The target is a DUF3173 domain-containing protein from Lactobacillaceae.

Target sequence: MKKEFVNYKDLRQLGFGDNQARRIIRLAKKKLVEKGYAFYNGKRVGLVPAKAVAEVIGVPFKEDDNF

Starting antibody Fv, with VH and VL each numbered sequentially: VH: EVQLVQSGAEVKKPGASVKVSCKASGYTFTSYNMHWVRQAPGQGLEWIGGIIPLYGITYYRRKFQGRVTMTADTSTSTVYMELSSLRSEDTAVYYCARAAGDLERNLIYLDYWGQGTLVTVSS VL: DVQVTQSPSSLSASVGDRVTITCRSSQSLSSSLYVNSLSWYLHKPGKAPQLLIYDVSKRASGVPDRFSGSGSGTDFTLTISSLQPEDFATYYCLQIRVTSFTFGQGTKVEIK

The two are predicted to dock like this:
Amino acid sequence: MKKEFVNYKDLRQLGFGDNQARRIIRLAKKKLVEKGYAFYNGKRVGLVPAKAVAEVIGVPFKEDDNF
Amino acid sequence: EVQLVQSGAEVKKPGASVKVSCKASGYTFTSYNMHWVRQAPGQGLEWIGGIIPLYGITYYRRKFQGRVTMTADTSTSTVYMELSSLRSEDTAVYYCARAAGDLERNLIYLDYWGQGTLVTVSS
Amino acid sequence: DVQVTQSPSSLSASVGDRVTITCRSSQSLSSSLYVNSLSWYLHKPGKAPQLLIYDVSKRASGVPDRFSGSGSGTDFTLTISSLQPEDFATYYCLQIRVTSFTFGQGTKVEIK
């Protein structure tokens, strides 16, 4: 993922079905809320950090060059 | 020193079920997906499906949907594959394989494999 | 569904020969967001498959440099520059999207 943030449409482009993509987004948001990022508890929040998604699906993620 | 150790050979009758285990060691179990691949006699490798162990998210090749169930037990670092309604054409060696990669760089590959489990389905 | 076809299905070769195996996919990656990895595996009877090449061209740890991979789009190649006695095996390419894994039918490399 070249983006720092992803939504369920990005996950569908990676090959997840619609229901799985939405479940992965929900799991990533839950993980972030558990870490103290209450912003992600909102139902209208559809973008999540790509790193949080990578942790859900078990594939390591490297950030791009503009750290 | 990644190791995937599978359960032993099974002999089953048509219509039965088989459950094969794959115990992982030498790495953080929940950081890598696990996949199952089989090879029937005289045939090539055939992907069955995969599991994300931390969440139990599974995805199966369409051919196996309805007959295959994959589960993970994170407390024992073990993945299971159960195949039901067995037929003679399910006779194969079944392998577990760890998926590694880097999603940002479009990298997914099966880097470590279990030793294989022969499942024989005969009358 | 993605189809992956290897060519040839089998070949006979002598030690020292250069061997080329091709893998053609019915589908190509058109977006940088797709995970579309191609890898190569060696399989001998009675043994587990072994990763040889990942990310089209990168050798796995411990794989000799006589093995090389190349290709793009839908067409990919495994080359063995000088065949050794231990290289007689069946070779498989694998095309991966994150939730969809498709092996080629395999290429059996036999001693002439």

Every structure and every change in binding described here is a computed prediction rather than a measurement.

Does pairing VH E104W with VL T99H weaken or strengthen the predicted grip? It weakens it, so the starting design remains the reference, the best design so far. VH Glu104 in CDR-H3 rests against target Phe61, while VL Thr99 in CDR-L3 sits against target Gly15 and Phe16 and hydrogen-bonds to the glycine's backbone. The edited antibody cannot be placed reliably, and either edit could be responsible.

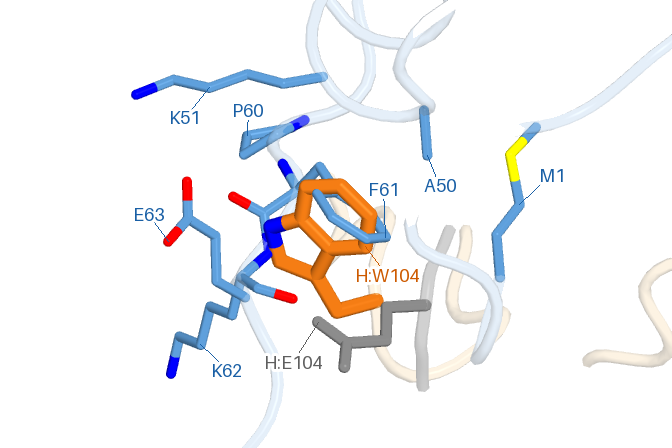
VH E104W laid onto the earlier pose near target Pro60, Phe61 and Lys62, with the old side chain gray, the new one orange and target residues blue. Each close-up shows one of several predicted models, with close polar atoms joined by dashes; the text follows the consensus of the predictions, so the two can differ.

After VH Y55E and VH D102W, does predicted binding go down? Yes, it does. VH Tyr55 in CDR-H2 lies against target Leu27 and Val56, while VH Asp102 only grazes the target loop from Val59 to Lys62. A charged glutamate plausibly suits the tyrosine's greasy patch poorly, but with paired edits and no dependable pose, that remains an inference.

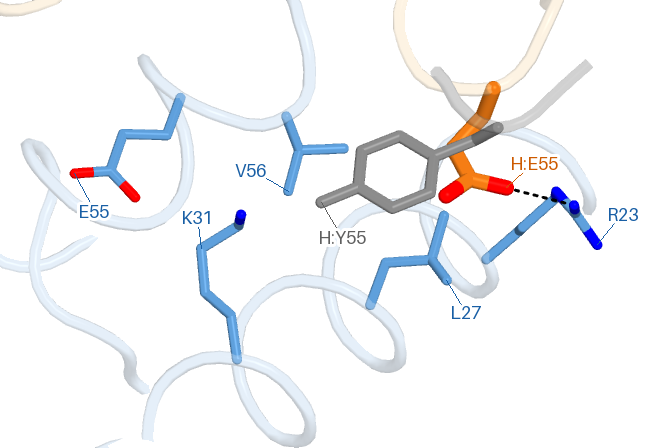
VH Y55E with target Arg23, Leu27 and Val56.

Does VH S31D with VL L33I help or hurt? Neither, in the prediction. VH position 31 gives up a faint contact with target Gly58. VL position 33, formerly skimming target residues including Gln13 and Leu14, now meets Phe67 as the antibody shifts. Further contacts appear elsewhere without improving the design, so neither edit is kept.

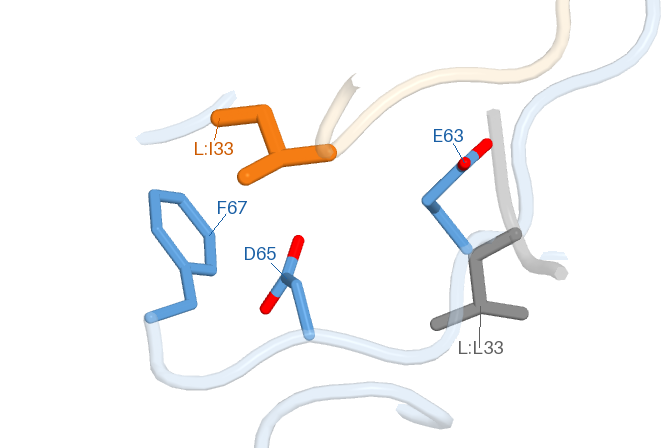
VL L33I near target Glu63, Asp65 and Phe67, with the old binder laid onto the new pose.

What is the verdict on VH S31D alone: a help, a hindrance or neither? Neither, really, for predicted binding. The serine only brushes target Gly58 and the aspartate finds no lasting partner, suggesting that this CDR-H1 position contributes little.

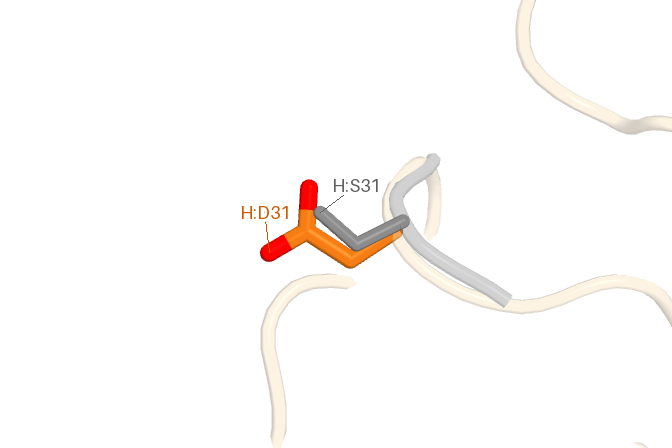
VH S31D, with the old binder laid onto the new pose and no target residue close enough to draw.

True or false: VL Y34T costs the antibody some binding. False; predicted binding is retained. The CDR-L1 tyrosine leans on target Gln13, whereas threonine just reaches target Lys62. The pose moves and VL Val35 meets target Pro60, which may offset the missing ring.

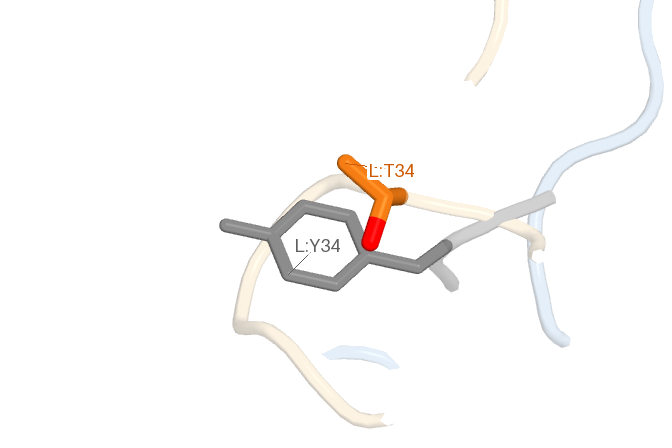
VL Y34T, with the old binder overlaid on the new pose and no target residue within drawing range.

Do VH Y55R and VL R97K loosen or tighten the modelled grip? They loosen it, leaving no trustworthy pose. VL Arg97 has only glancing contact with target Gln13 and Leu14, so the loss of VH Tyr55 against target Leu27 and Val56 is the likelier cause. Both charges have now fared badly there, though each came with another edit.

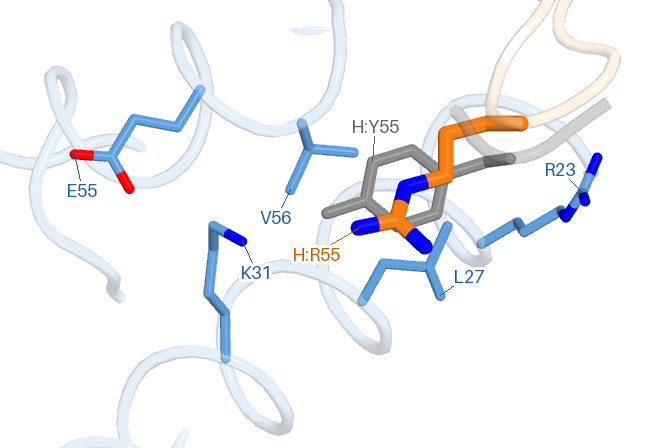
VH Y55R with target Leu27, Lys31, Glu55 and Val56.

Does predicted binding fall after VH E104G? No, it stays level. Glycine gives up the contact with target Phe61 and merely grazes Lys2, while a shift brings VH Leu103 against target Ala54. The glutamate side chain appears dispensable, and the reference is unchanged.

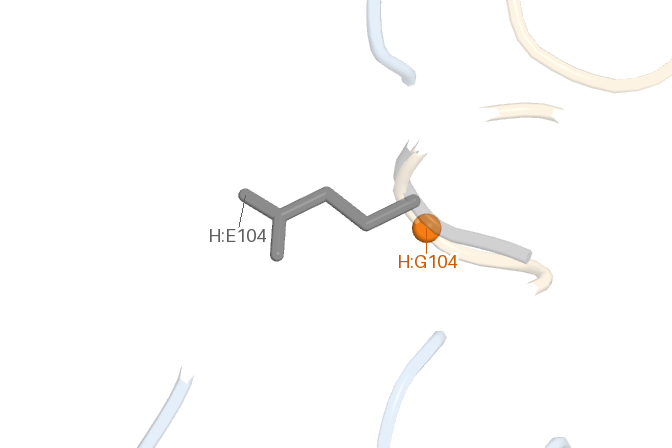
VH E104G, with the old binder laid onto the new pose and no target residue near enough to show.

Does VH G101H with VL S32G help or hurt? It helps, with a large predicted gain, and this design becomes the reference. Where VH Gly101 skimmed target Val59 and Pro60, histidine settles against Gly58. VL Ser32 had no stable partner, and its replacement lightly touches target Asp64 and Phe67.

The antibody also repositions, bringing VH Leu103 to target Ala54 and VL Val35 to target Lys62. Those contacts appeared earlier without a benefit, so they cannot be the whole explanation. Histidine may fill a gap, or glycine may let CDR-L1 bend into a better fit, but this design cannot separate the two.

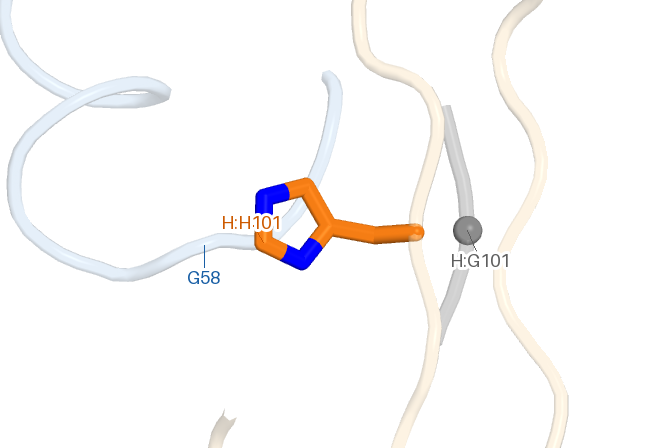
VH G101H beside target Gly58, with the old binder laid onto the new pose.

Are VH I57L and VH N106G a help, a hindrance or neither? A hindrance, by the prediction. VH Ile57 contacts target Phe16 and Ile24; leucine keeps Ile24 but trades Phe16 for Gln20. Removing the VH Asn106 side chain leaves little contact with target Pro60, and VL Tyr34 comes away from target Leu14. A looser hydrophobic fit could explain the decline.

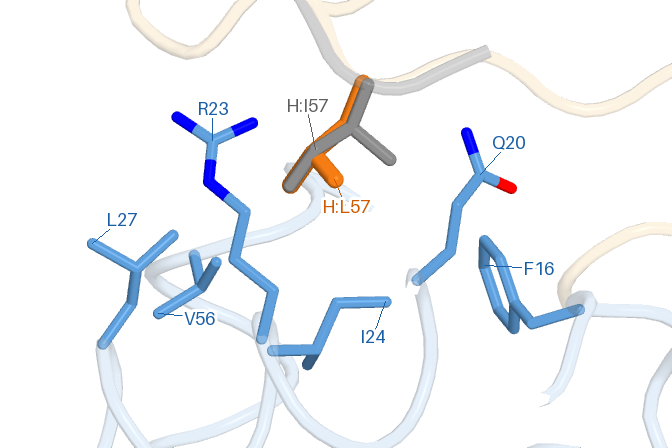
VH I57L among target Phe16, Gln20 and Ile24.

True or false: VH N106V with VL V35I costs some binding. True, predicted binding drops. Valine at VH 106 extends its reach from target Pro60 to Phe61 and Lys62. However, VL Val35 already nestles against that stretch, and isoleucine there retains only a faint touch on Lys62. The larger side chain may fit poorly, or the edited loops may compete for the same surface.

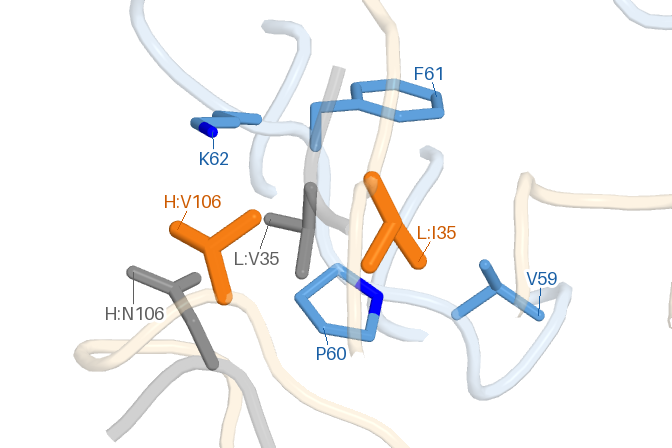
VH N106V and VL V35I along target Val59, Pro60, Phe61 and Lys62.

Do VH A99Q and VL S31E weaken or strengthen the predicted hold? They strengthen it, and both join the reference. Neither original residue has a lasting target contact. Glutamine is long enough to hydrogen-bond to the backbone of target Gly58, while glutamate comes just within reach of the positively charged target Lys62. The hydrogen bond is an appealing explanation, although charge attraction may contribute.

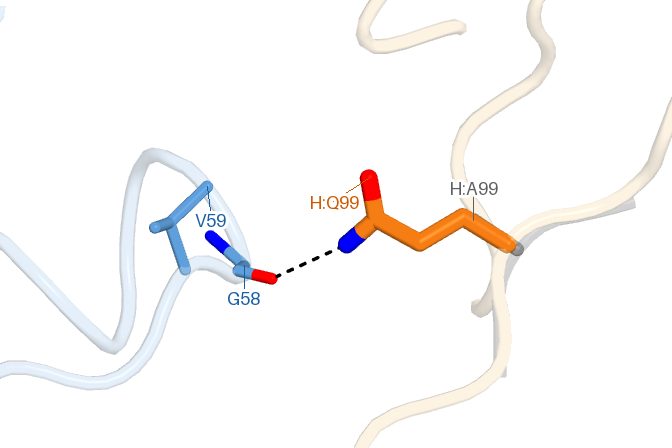
VH A99Q beside target Gly58 and Val59.

After VL Y34D, does computed binding go down? Yes, it goes down. Aspartate still touches target Leu14, and VL Leu33 gains contact with target Val6, Leu14 and Val53. Meanwhile, VH His101, VH Leu103 and VL Val98 lose target Gly58, Glu55 and Leu14, respectively. Since threonine was tolerated here earlier, the trouble may be a charge on a hydrophobic surface, or a greater reliance on tyrosine in the current pose.

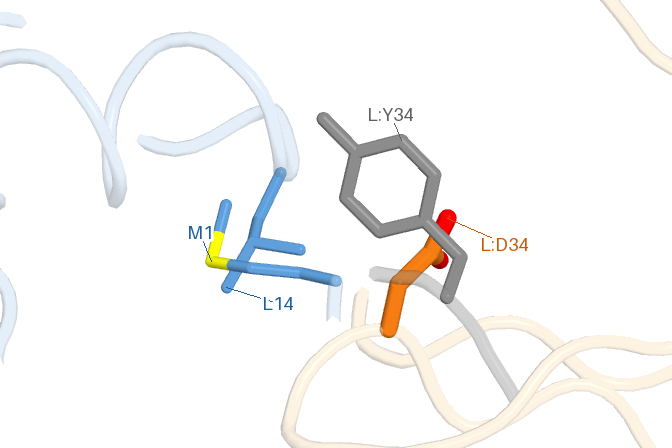
VL Y34D near target Met1 and Leu14, with the old binder laid onto the new pose.

Do VH L107I and VH I108Y help or hurt? Neither, as modelled. VH position 107 still only brushes target Pro60, and tyrosine at VH 108 covers target Val59 and Pro60 as isoleucine did. That surface seems to accept either side chain, and the reference stands.

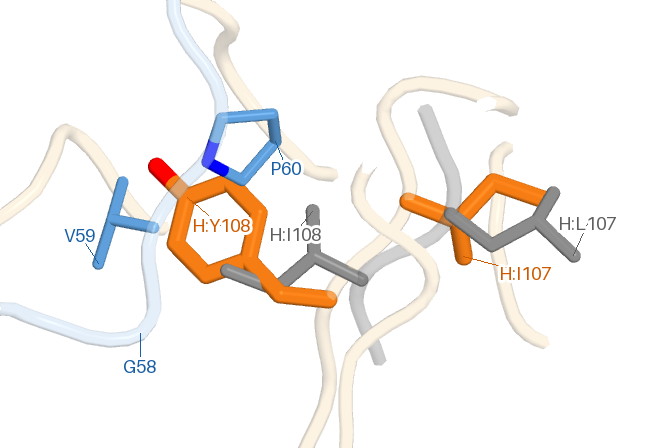
VH L107I and VH I108Y with target Gly58, Val59 and Pro60.

What is the verdict on VH T58I with VH Y59T? Neither a help nor a hindrance to predicted binding. Isoleucine lacks the hydroxyl that bonds to target Gln20, but its backbone keeps a hydrogen bond to that residue. Threonine at VH 59 still meets target Phe16, and some VL contacts rearrange. Neither edit is carried forward.

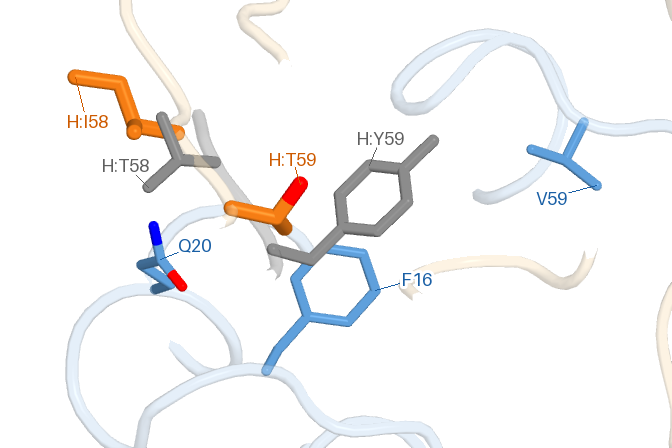
VH T58I and VH Y59T with target Phe16, Gln20 and Val59.

True or false: VH I57N with VH T58W sacrifices binding. True, and the predicted loss is large. VH Ile57 fits among target Phe16, Gln20 and Ile24, while VH Thr58 hydrogen-bonds to Gln20. Polar asparagine may spoil that fit, or bulky tryptophan may crowd it, but there is no reliable pose to show which.

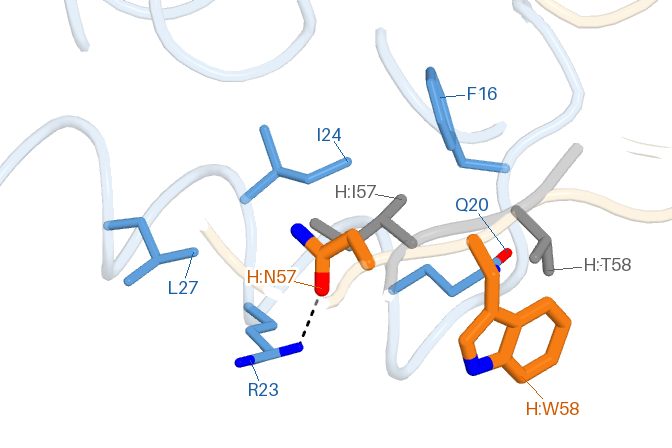
VH I57N and VH T58W with target Phe16, Gln20, Arg23 and Ile24.

Do VH N33S and VL V35P weaken or strengthen the expected grip? They weaken it. VH Asn33 hydrogen-bonds to the backbone of target Ile57, which the shorter serine scarcely reaches. Proline at VL 35 keeps target Pro60 but loses Phe61 and Lys62. The VH Thr58 backbone bond to target Gln20 and the fit of VH His101 against target Gly58 also go. Either edit could be to blame.

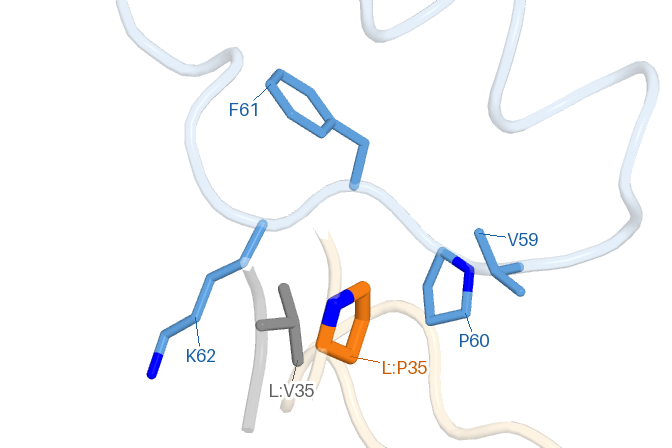
VL V35P beside target Val59, Pro60, Phe61 and Lys62.

Does predicted binding drop after VH H101S? No, it stays level, and the reference keeps histidine. Serine no longer presses against target Gly58 but preserves the hydrogen bond to its backbone. At this stage, a polar group seems sufficient without the ring.

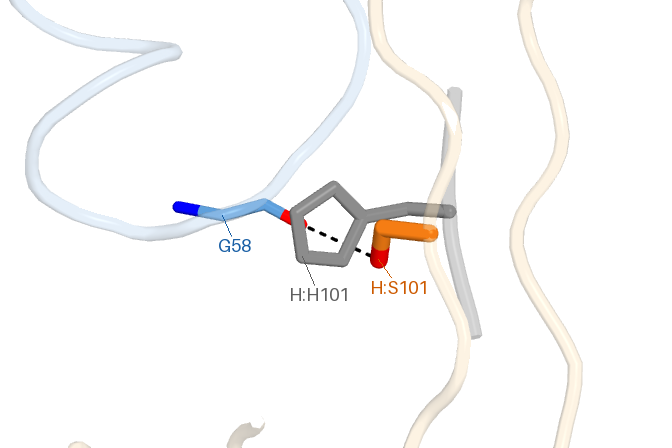
VH H101S beside target Gly58.

Does VH N106K help or hurt? It helps predicted binding and becomes part of the reference. Asparagine rests on target Pro60, whereas lysine hydrogen-bonds to the backbone of target Phe61, probably thanks to its longer reach. VL Tyr34 gains target Val53, and VL Val98 trades target Val59 for Phe16. The gain comes despite VH Ile57 leaving target Phe16 and VH Thr58 losing its backbone bond to target Gln20.

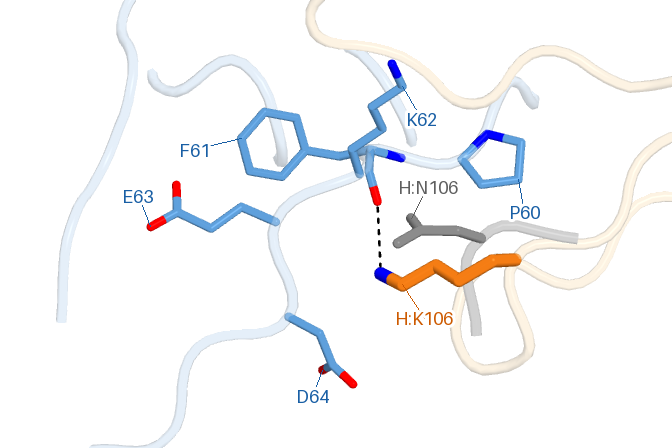
VH N106K with target Pro60, Phe61, Lys62, Glu63 and Asp64.

The best design overall carries VH A99Q, G101H and N106K with VL S31E and S32G. It is predicted to bind far better than the start, with a confidently modelled interface.

Final sequence: VH: EVQLVQSGAEVKKPGASVKVSCKASGYTFTSYNMHWVRQAPGQGLEWIGGIIPLYGITYYRRKFQGRVTMTADTSTSTVYMELSSLRSEDTAVYYCARQAHDLERKLIYLDYWGQGTLVTVSS VL: DVQVTQSPSSLSASVGDRVTITCRSSQSLSEGLYVNSLSWYLHKPGKAPQLLIYDVSKRASGVPDRFSGSGSGTDFTLTISSLQPEDFATYYCLQIRVTSFTFGQGTKVEIK

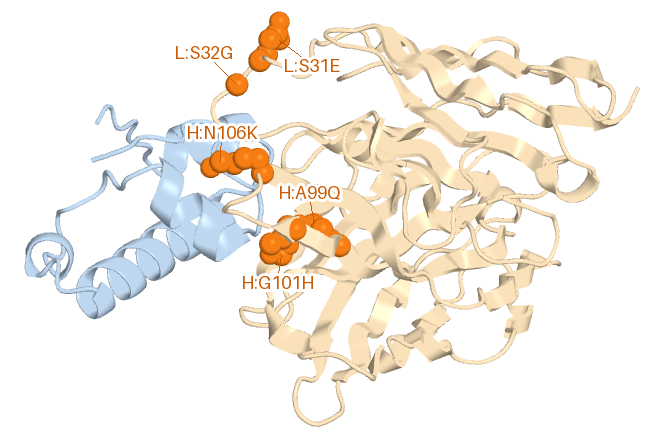
The final complex, with the target pale blue, the binder pale orange and side chains that differ from the start as orange spheres.

The predictions favor a binder that grips the exposed target backbone from Ile57 to Lys62. That calls for polar side chains with the reach to form hydrogen bonds: VH Asn33 to target Ile57, VH Gln99 and His101 (or serine) to target Gly58, and VH Lys106 to target Phe61. CDR-L1, with glycine at VL 32, adds bonds from its own backbone to target Pro60 and Lys62, and compact VL Val35 lies alongside.

Around that loop, they favor hydrophobic contact: aromatic VH Tyr55 on target Leu27 and Val56, branched VH Ile57 on target Ile24, VL Val98 on target Leu14 and Phe16, and VL Tyr34 among target Leu14, Val53 and Phe61.

The clearest thing to avoid is aspartate at VL 34. Paired edits also argue, less directly, against charge at VH 55, shortening VH Asn33, and replacing VH Ile57 or VL Val35 even with close relatives.